Mutating a nanobody against a nucleotidyltransferase domain

The target is a nucleotidyltransferase domain-containing protein from Thermodesulfobacteriota.

Target sequence: MGLPEDLRRQLEAYFAEKEGVRRVILFGSRATSQATCRSDVDLLIVIDEKLPYLERLEKFCDLLLKFPTFEWDLLVWTEEELSKGKDRPFMREILKEGQVIYEREEKS

Starting nanobody, numbered sequentially rather than by an antibody scheme: QVQLVESGGGLVQPGGSLRLSCAASGFTVSDYTMAWFRQAPGKEREGVSWLNPLTGRTTYVDSVKDRFTISRHNANNTVYLQMNMLKPEDTAIYYCAAGGGLRSSGIEDFYLYWGQGTQVTVSS

In silico complex, binder last:
């Protein structure tokens, strides 16, 4: 089952306001994987710009403040990094069975 | 070019100590989750220790807790793994990795950059 519907809509709005986000994929143990944490929300955030990794995490750390009742795990990759890592077993599972909860519109 | 180079492996007797080094170039170690993984013969690669770049917190798997210490030296852009009280079951190739997730730092698939590894053999 993934996310509560209210949270899903809030996340869609949140990511639509963030600059440089291509798409966001929900993954994790709630439905499909073996994660040990309960109530975790696990996101793969695909971004445009290759930044130092700490800077990527800081870009999205306000999620923790806005939604403090959840435990967040954030994986923040560029499209290129994802392409290079897509054949790794856990990444293949994410790409095959993960739920896209936000994707940037390309109209214009 | 991003590069991680491990060194300091070798043959050591049970109960001995080794210090592994991971010299990084092309990025700053304080900007990334830095980790040590190991792969014993015939086994899958497993996480050993992680260093959170936001908080500086260190984490260890239970089998090495209180025997291994991860540390970071920003001035020389190097991460270390001090291994004490070594046991035959610590025999493995040890890998340095960078760029793991915020909380799932033990999952190797989440790391962007990897070294080639250094062999540690604990045998009498």

All structures and binding effects described here are predicted by computation, and none has been measured.

1. The first design is P53I+S104N. In the starting nanobody, P53 of CDR2 only grazes target L54, while S104 of CDR3 hydrogen-bonds to target D73. Computed binding goes up, and this design becomes the current lead. I53 packs against target L54, whereas N104 has no lasting contact. Elsewhere, binder L54 reaches target L57, and binder L102 reaches target L64 and W72. Extra hydrophobic packing may outweigh the lost hydrogen bonding, though neither mutation can be credited alone.

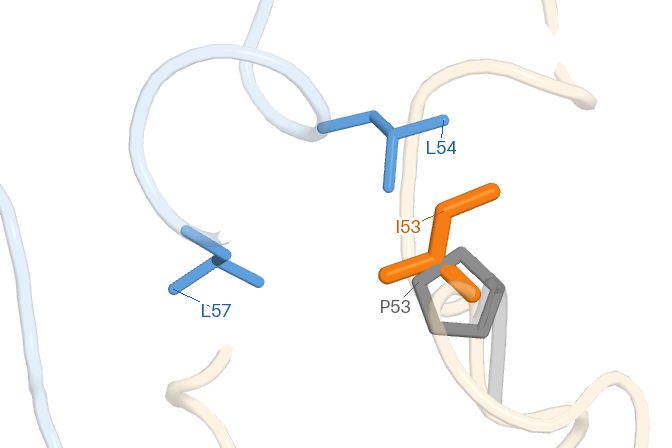
P53I beside target L54 and L57, with the old side chain gray, the new one orange and target residues blue. Throughout, dashed lines are the polar contacts of just the one model drawn; the description keeps to bonds found in a majority of the models.

2. G100K+Y113V changes two CDR3 residues. The backbone of G100 hydrogen-bonds to target Y53, and Y113 brushes target K50. The predicted effect is strongly negative, and the lead is unchanged. No reliable bound arrangement emerges, so there are no new contacts to inspect. Glycine fits tight spaces and adopts backbone angles that lysine cannot easily match, but losing the tyrosine could equally be responsible.

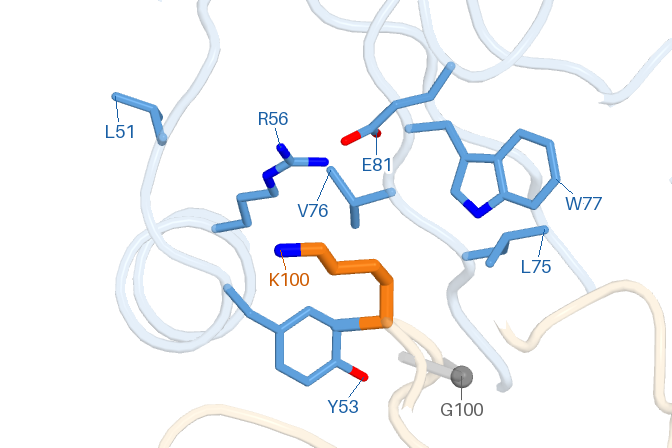
G100K with target Y53, L75 and W77.

3. L102M alters a CDR3 leucine that packs against target L64, W72, D73 and L74, with backbone hydrogen bonds to the last two. Computed binding stays about level, so the lead keeps leucine. M102 preserves the hydrogen bonds and the packing on target L64 and L74, but no longer packs on W72 or D73. Methionine is similarly hydrophobic and similar in size, which probably makes it an adequate substitute.

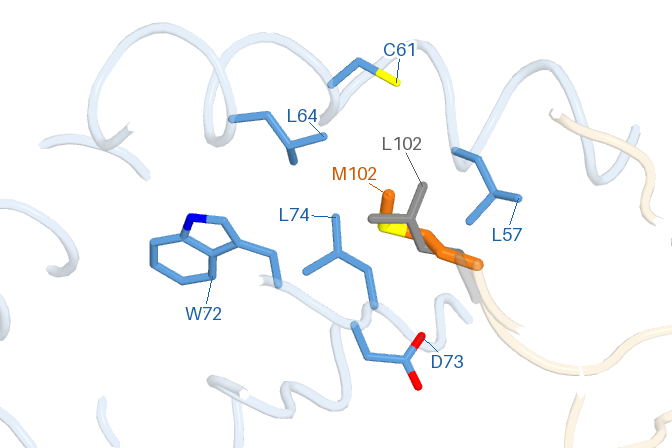
L102M among target L64, W72, D73 and L74.

4. In G100R+I107L, the nanobody replaces the glycine whose backbone bonds to target Y53 and a CDR3 isoleucine resting on target F90. This is a far poorer predicted binder, and it is set aside. The model cannot place it on the target with confidence. Isoleucine to leucine is the milder change, and design 2 also put a long, positive side chain at position 100. Suspicion therefore falls on the arginine, although neither design isolates that position.

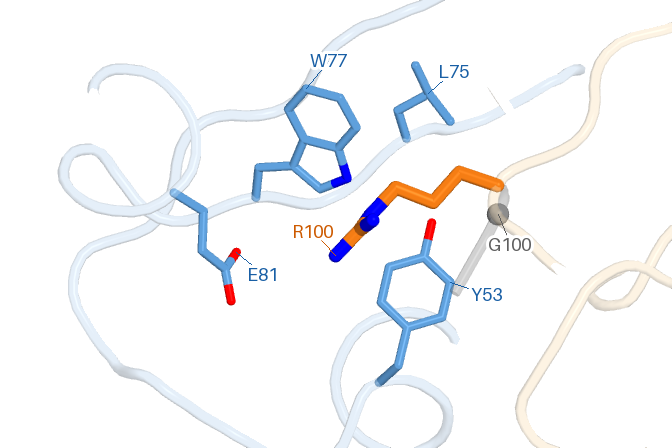
G100R with target Y53, L75, W77 and E81.

5. Y32D swaps a CDR1 tyrosine that packs against target Y53, a helix residue. The mutation is expected to hurt, and the tyrosine stays. D32 makes only glancing contact with target Y53, and binder L54 loses its packing on target L54 and L57. Aspartate is short and prefers to keep its charge in water, so it is probably a poor partner for an aromatic ring.

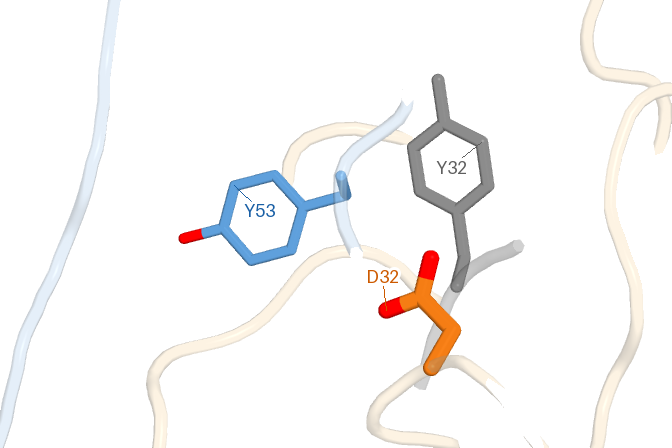
Y32D next to target Y53.

6. Y32V puts valine in place of the same tyrosine lying against target Y53. The calculation has no real preference between them, and the lead stands. V32 still packs on target Y53 despite being much smaller. Set beside the aspartate result, this suggests that nonpolar contact matters more here than the ring or hydroxyl of tyrosine.

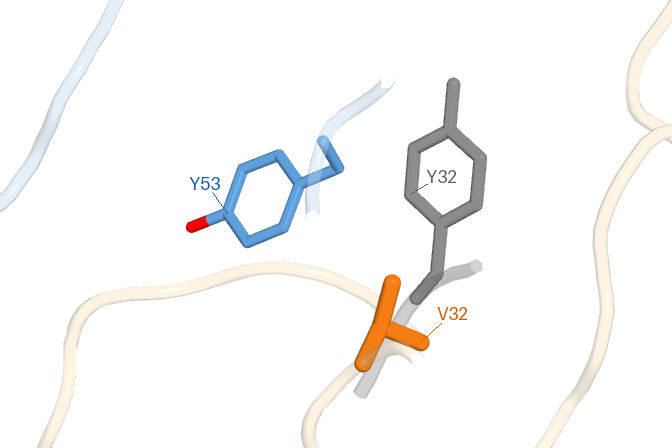
Y32V next to target Y53.

7. L102Y returns to the leucine that touches target L64 and the strand residues W72, D73 and L74. The predicted effect is neutral, and the mutation is not kept. Y102 packs on target L64, D73 and L74, gives up W72, and retains both backbone hydrogen bonds. The site seems to accept several large, mostly nonpolar side chains, perhaps because the backbone supplies much of the grip.

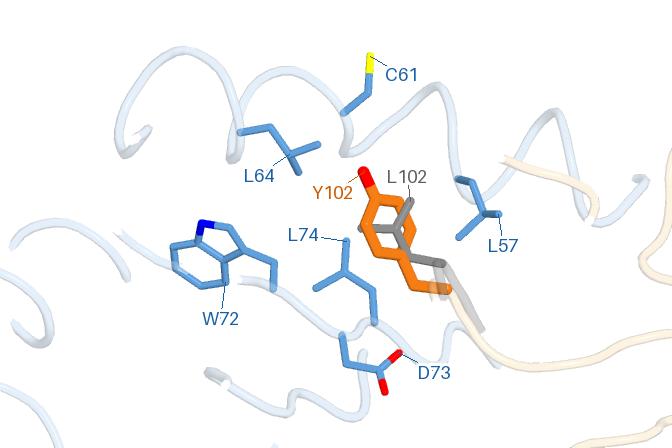
L102Y among target L64, W72, D73 and L74.

8. G101P changes a CDR3 glycine that lies loosely against target Y53, L57, D73, L74 and L75. The calculation favors it, making this design the current lead. P101 packs on target L75. Binder D31 and Y32 now both pack on target P52, and D31 adds a backbone hydrogen bond to target Y53, while binder G100 loses its bond and binder L54 its packing. Proline probably helps by adding a compact nonpolar surface and stiffening the loop, which would lower the cost of ordering it on the target.

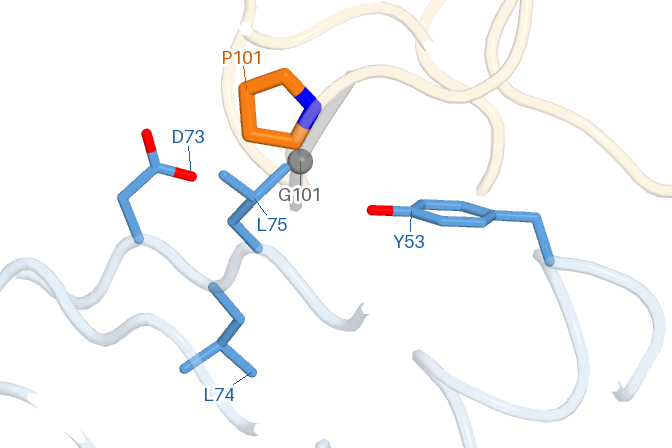
G101P with target Y53, D73, L74 and L75.

9. Y32F+L112F introduces two phenylalanines. Y32 packs on target P52 and Y53, and L112 of CDR3 sits against target Y53, W77 and E81. Computed binding goes down sharply, so neither is adopted. F32 keeps target Y53 but loses P52, and F112 keeps W77 and E81 but loses Y53. Binder D31 also loses its contact with target P52 and its backbone bond to Y53. Since valine was tolerated at position 32 in an earlier lead, a poor fit of the larger ring at 112 is plausible, but unproven.

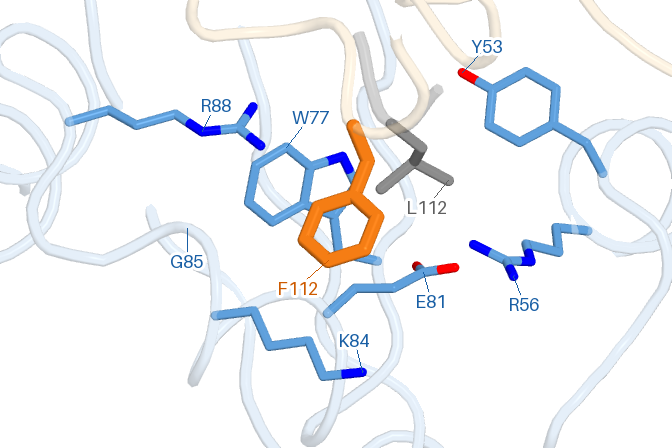
L112F with target Y53, W77 and E81.

10. Next comes D31V+G99V. D31 of CDR1 packs on target P52 and forms backbone hydrogen bonds with target Y53 and L54, while G99 of CDR3 skims target Y53 and W77. The pair is expected to hurt badly and is dropped. The prediction settles on no dependable complex. Valine branches close to the backbone and could crowd either site or distort its loop, but the two effects cannot be separated.

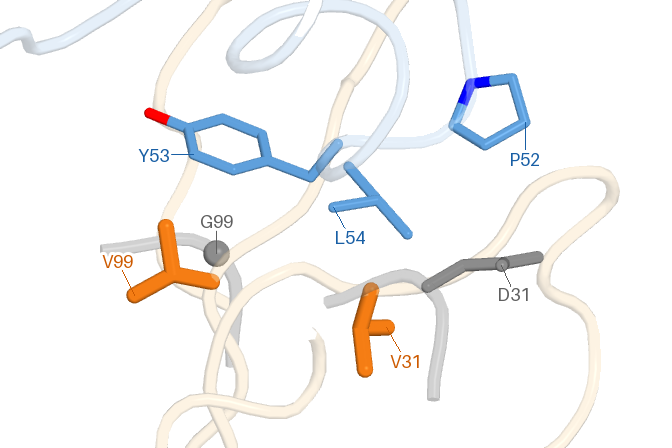
D31V+G99V overlaid on the current lead's pose, with target P52, Y53 and L54.

11. P101W replaces the proline resting on target L75. It is strongly disfavored by the calculation, and proline remains. W101 touches more of the target, packing on F27, D73, L74 and L75, but neighboring binder L102 loses its backbone hydrogen bond to target D73. The bulky ring may push the loop out of alignment with the strand, and the restraint of proline is gone too. More contact does not guarantee better predicted binding.

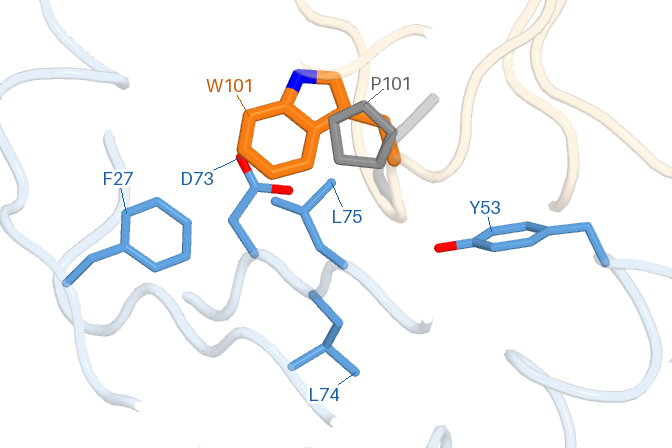
P101W with target F27, D73, L74 and L75.

12. Y32R substitutes arginine for the tyrosine that covers target P52 and Y53. The result is a much poorer predicted binder, leaving the lead as it is. R32 still packs on target Y53 but not P52, and binder D31 loses its P52 contact and its backbone bond to target Y53. With aspartate also disfavored, the likely lesson is that this largely nonpolar patch suits neither sign of charge.

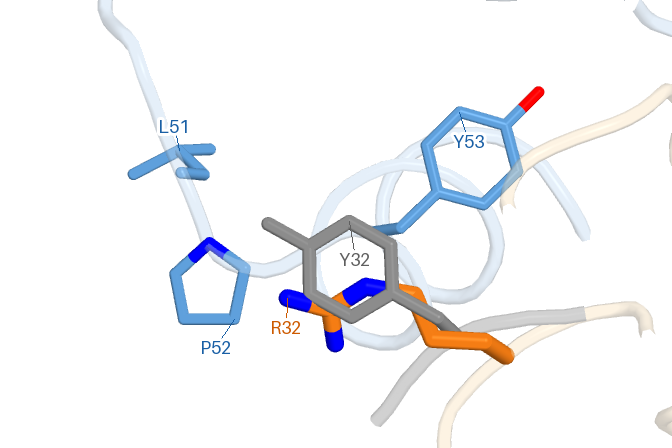
Y32R with target L51, P52 and Y53.

13. L54F+R103P spans CDR2 and CDR3. Binder L54 now only brushes target L54 and C61, whereas R103 forms a salt bridge with target E71, packs on D73 and bonds to it through the backbone. The predicted effect is negative, and the pair is not retained. F54 gains packing on target L54, L57 and E58. P103 still packs on target D73, but the salt bridge is gone, as are the backbone bonds from binder positions 102 and 103 to D73. Proline has neither a charge nor a backbone NH, making it the likelier cause.

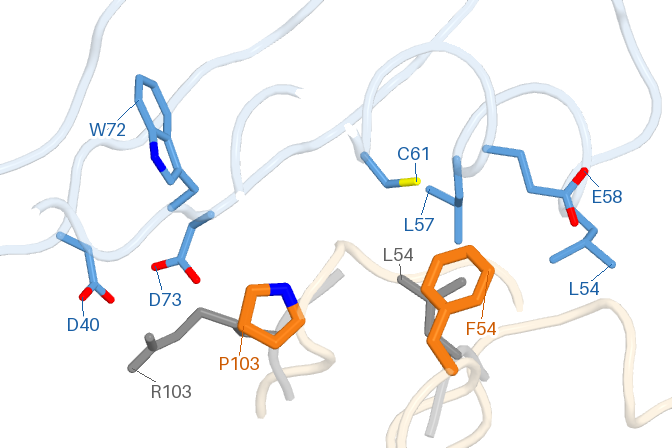
L54F+R103P with target L54, L57, E58 and D73.

14. L54R changes only the binder leucine that grazes target L54 and C61. It is expected neither to help nor to hurt, and the lead keeps leucine. R54 makes just a faint contact with target C61. The position probably lies at the rim of this lead's interface, where a charged side chain can stay in water at little cost.

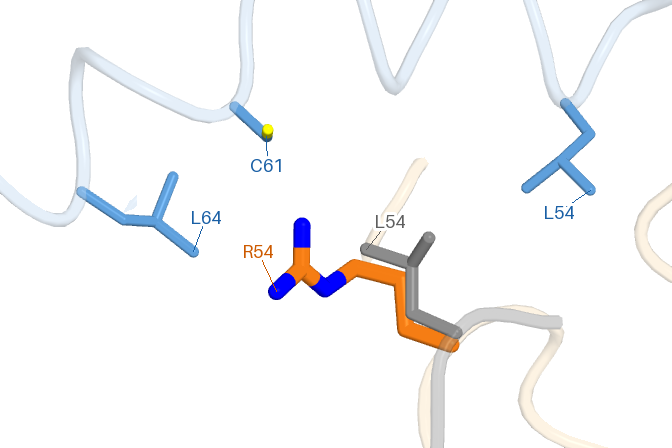
Binder L54R near target L54, C61 and L64.

15. F110R replaces a CDR3 phenylalanine nestled among target F27, L75, F90, M91 and I94. Computed binding falls steeply, and the phenylalanine is kept. R110 holds on to target F27 and L75 but loses the three helix residues, and binder L102 loses its bond to target D73 and its packing on L74. A new salt bridge between binder D109 and target R88 is not enough to compensate. Putting a charge into so hydrophobic a pocket is probably the main cost.

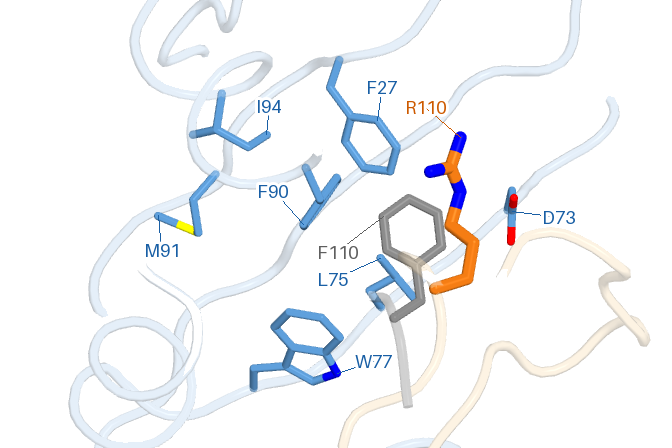
F110R among target F27, L75, F90, M91 and I94.

16. L102M is tried again, now with proline at position 101. Here L102 packs on target L57, L64 and L74, with backbone hydrogen bonds to D73 and L74. This time the mutation is expected to help, and the design becomes the current lead. M102 keeps all those contacts and adds target W72. Proline may position the loop so that the longer, flexible methionine reaches farther. As the contrast with design 3 shows, a mutation's predicted value can depend on its neighbors.

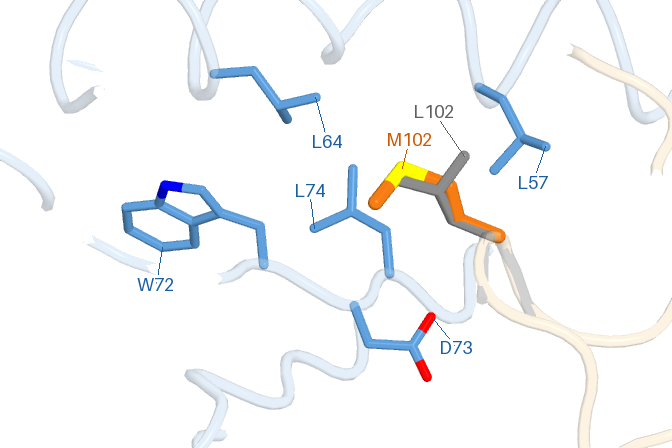
L102M with target L57, L64, W72, D73 and L74.

17. Y32E+G100N alters the tyrosine on target P52 and Y53 and the glycine that lightly touches target Y53. The calculation heavily disfavors the pair, so the lead holds. E32 only grazes target Y53, and N100 only grazes target Y53 and L75. Binder D31 loses its backbone bond to target Y53, and binder M102 loses its packing on target L64 and its bond to D73. Both charge at 32 and a side chain at 100 have featured in poorer designs, so either may contribute.

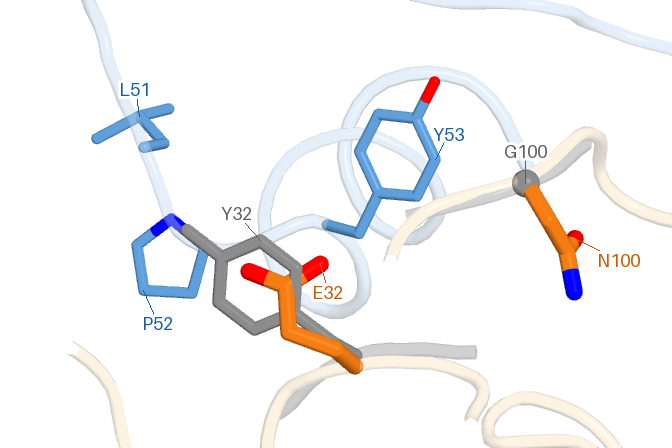
Y32E+G100N with target L51, P52 and Y53.

18. D31A+Y32M changes adjacent CDR1 residues. Both pack on target P52; Y32 also packs on target Y53, and D31 has backbone bonds with target Y53 and L54. Computed binding is essentially unchanged, and the lead is retained. A31 keeps the backbone bond to target L54 and packs against it, while M32 packs on target Y53. The aspartate's charge thus appears dispensable, and methionine, like valine, seems to supply enough nonpolar contact.

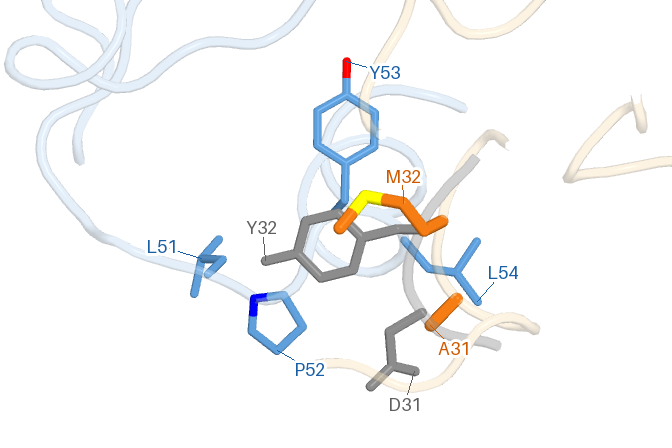
D31A+Y32M with target P52, Y53 and L54.

19. Y113R replaces a CDR3 tyrosine that makes only slight contact with target K50 and E81. The predicted effect is large and negative, and the mutation is discarded. No trustworthy docking is found, which such light contacts do not explain. The tyrosine may support the shape of the nanobody's own loop. Design 2 also removed it and likewise gave no reliable complex.

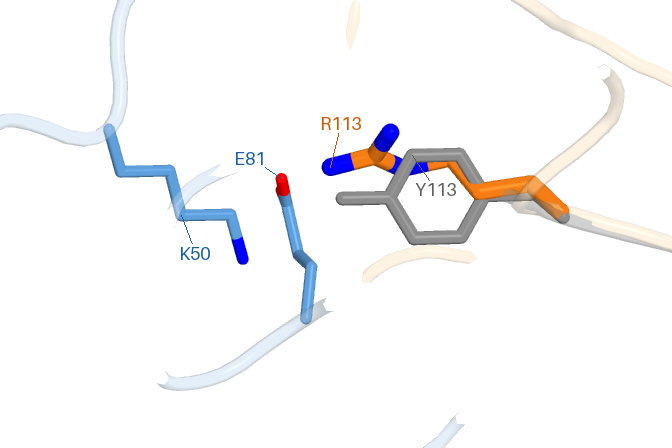
Y113R overlaid on the current lead's pose, with target K50 and E81.

The best design overall is design 16, which carries P53I+G101P+L102M+S104N. It is a far better predicted binder than the starting nanobody, and its interface is modelled with confidence.

Final sequence: QVQLVESGGGLVQPGGSLRLSCAASGFTVSDYTMAWFRQAPGKEREGVSWLNILTGRTTYVDSVKDRFTISRHNANNTVYLQMNMLKPEDTAIYYCAAGGPMRNSGIEDFYLYWGQGTQVTVSS

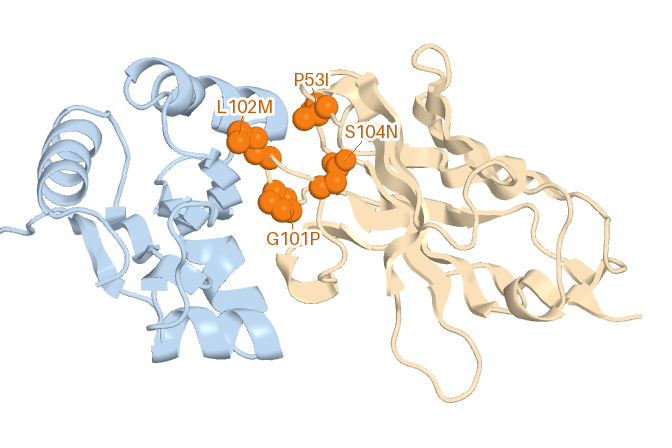
The whole final complex, with the target pale blue, the nanobody pale orange and the side chains that differ from the start as orange spheres.

The predictions favor a binder whose CDR3 lies along the target strand from E71 to L75 with its backbone hydrogen bonds intact. Binder position 101 does best with compact, rigid proline against target L75. Position 102 suits a large hydrophobic side chain, with methionine preferred once that proline is present. R103 supplies the salt bridge to target E71 and appears worth keeping.

Farther along the loop, the calculations favor aromatic F110 over arginine in the pocket formed by target F27, L75, F90, M91 and I94. Binder I107, D109 and Y111 contact target R88 or F90, and binder L112 packs on target Y53, W77 and E81, though none of these was mutated alone. Near target P52, Y53 and L54, the favored pattern is backbone hydrogen bonding from binder position 31, an uncharged, mostly nonpolar side chain at 32, and packing from I53. Binder position 54 seems more permissive.

The predictions argue against charge at binder positions 32 and 110, tryptophan at 101 and arginine in place of Y113. With less certainty, because these mutations came in pairs, they also discourage replacing G99 or G100, putting valine at 31 or proline at 103, and enlarging L112.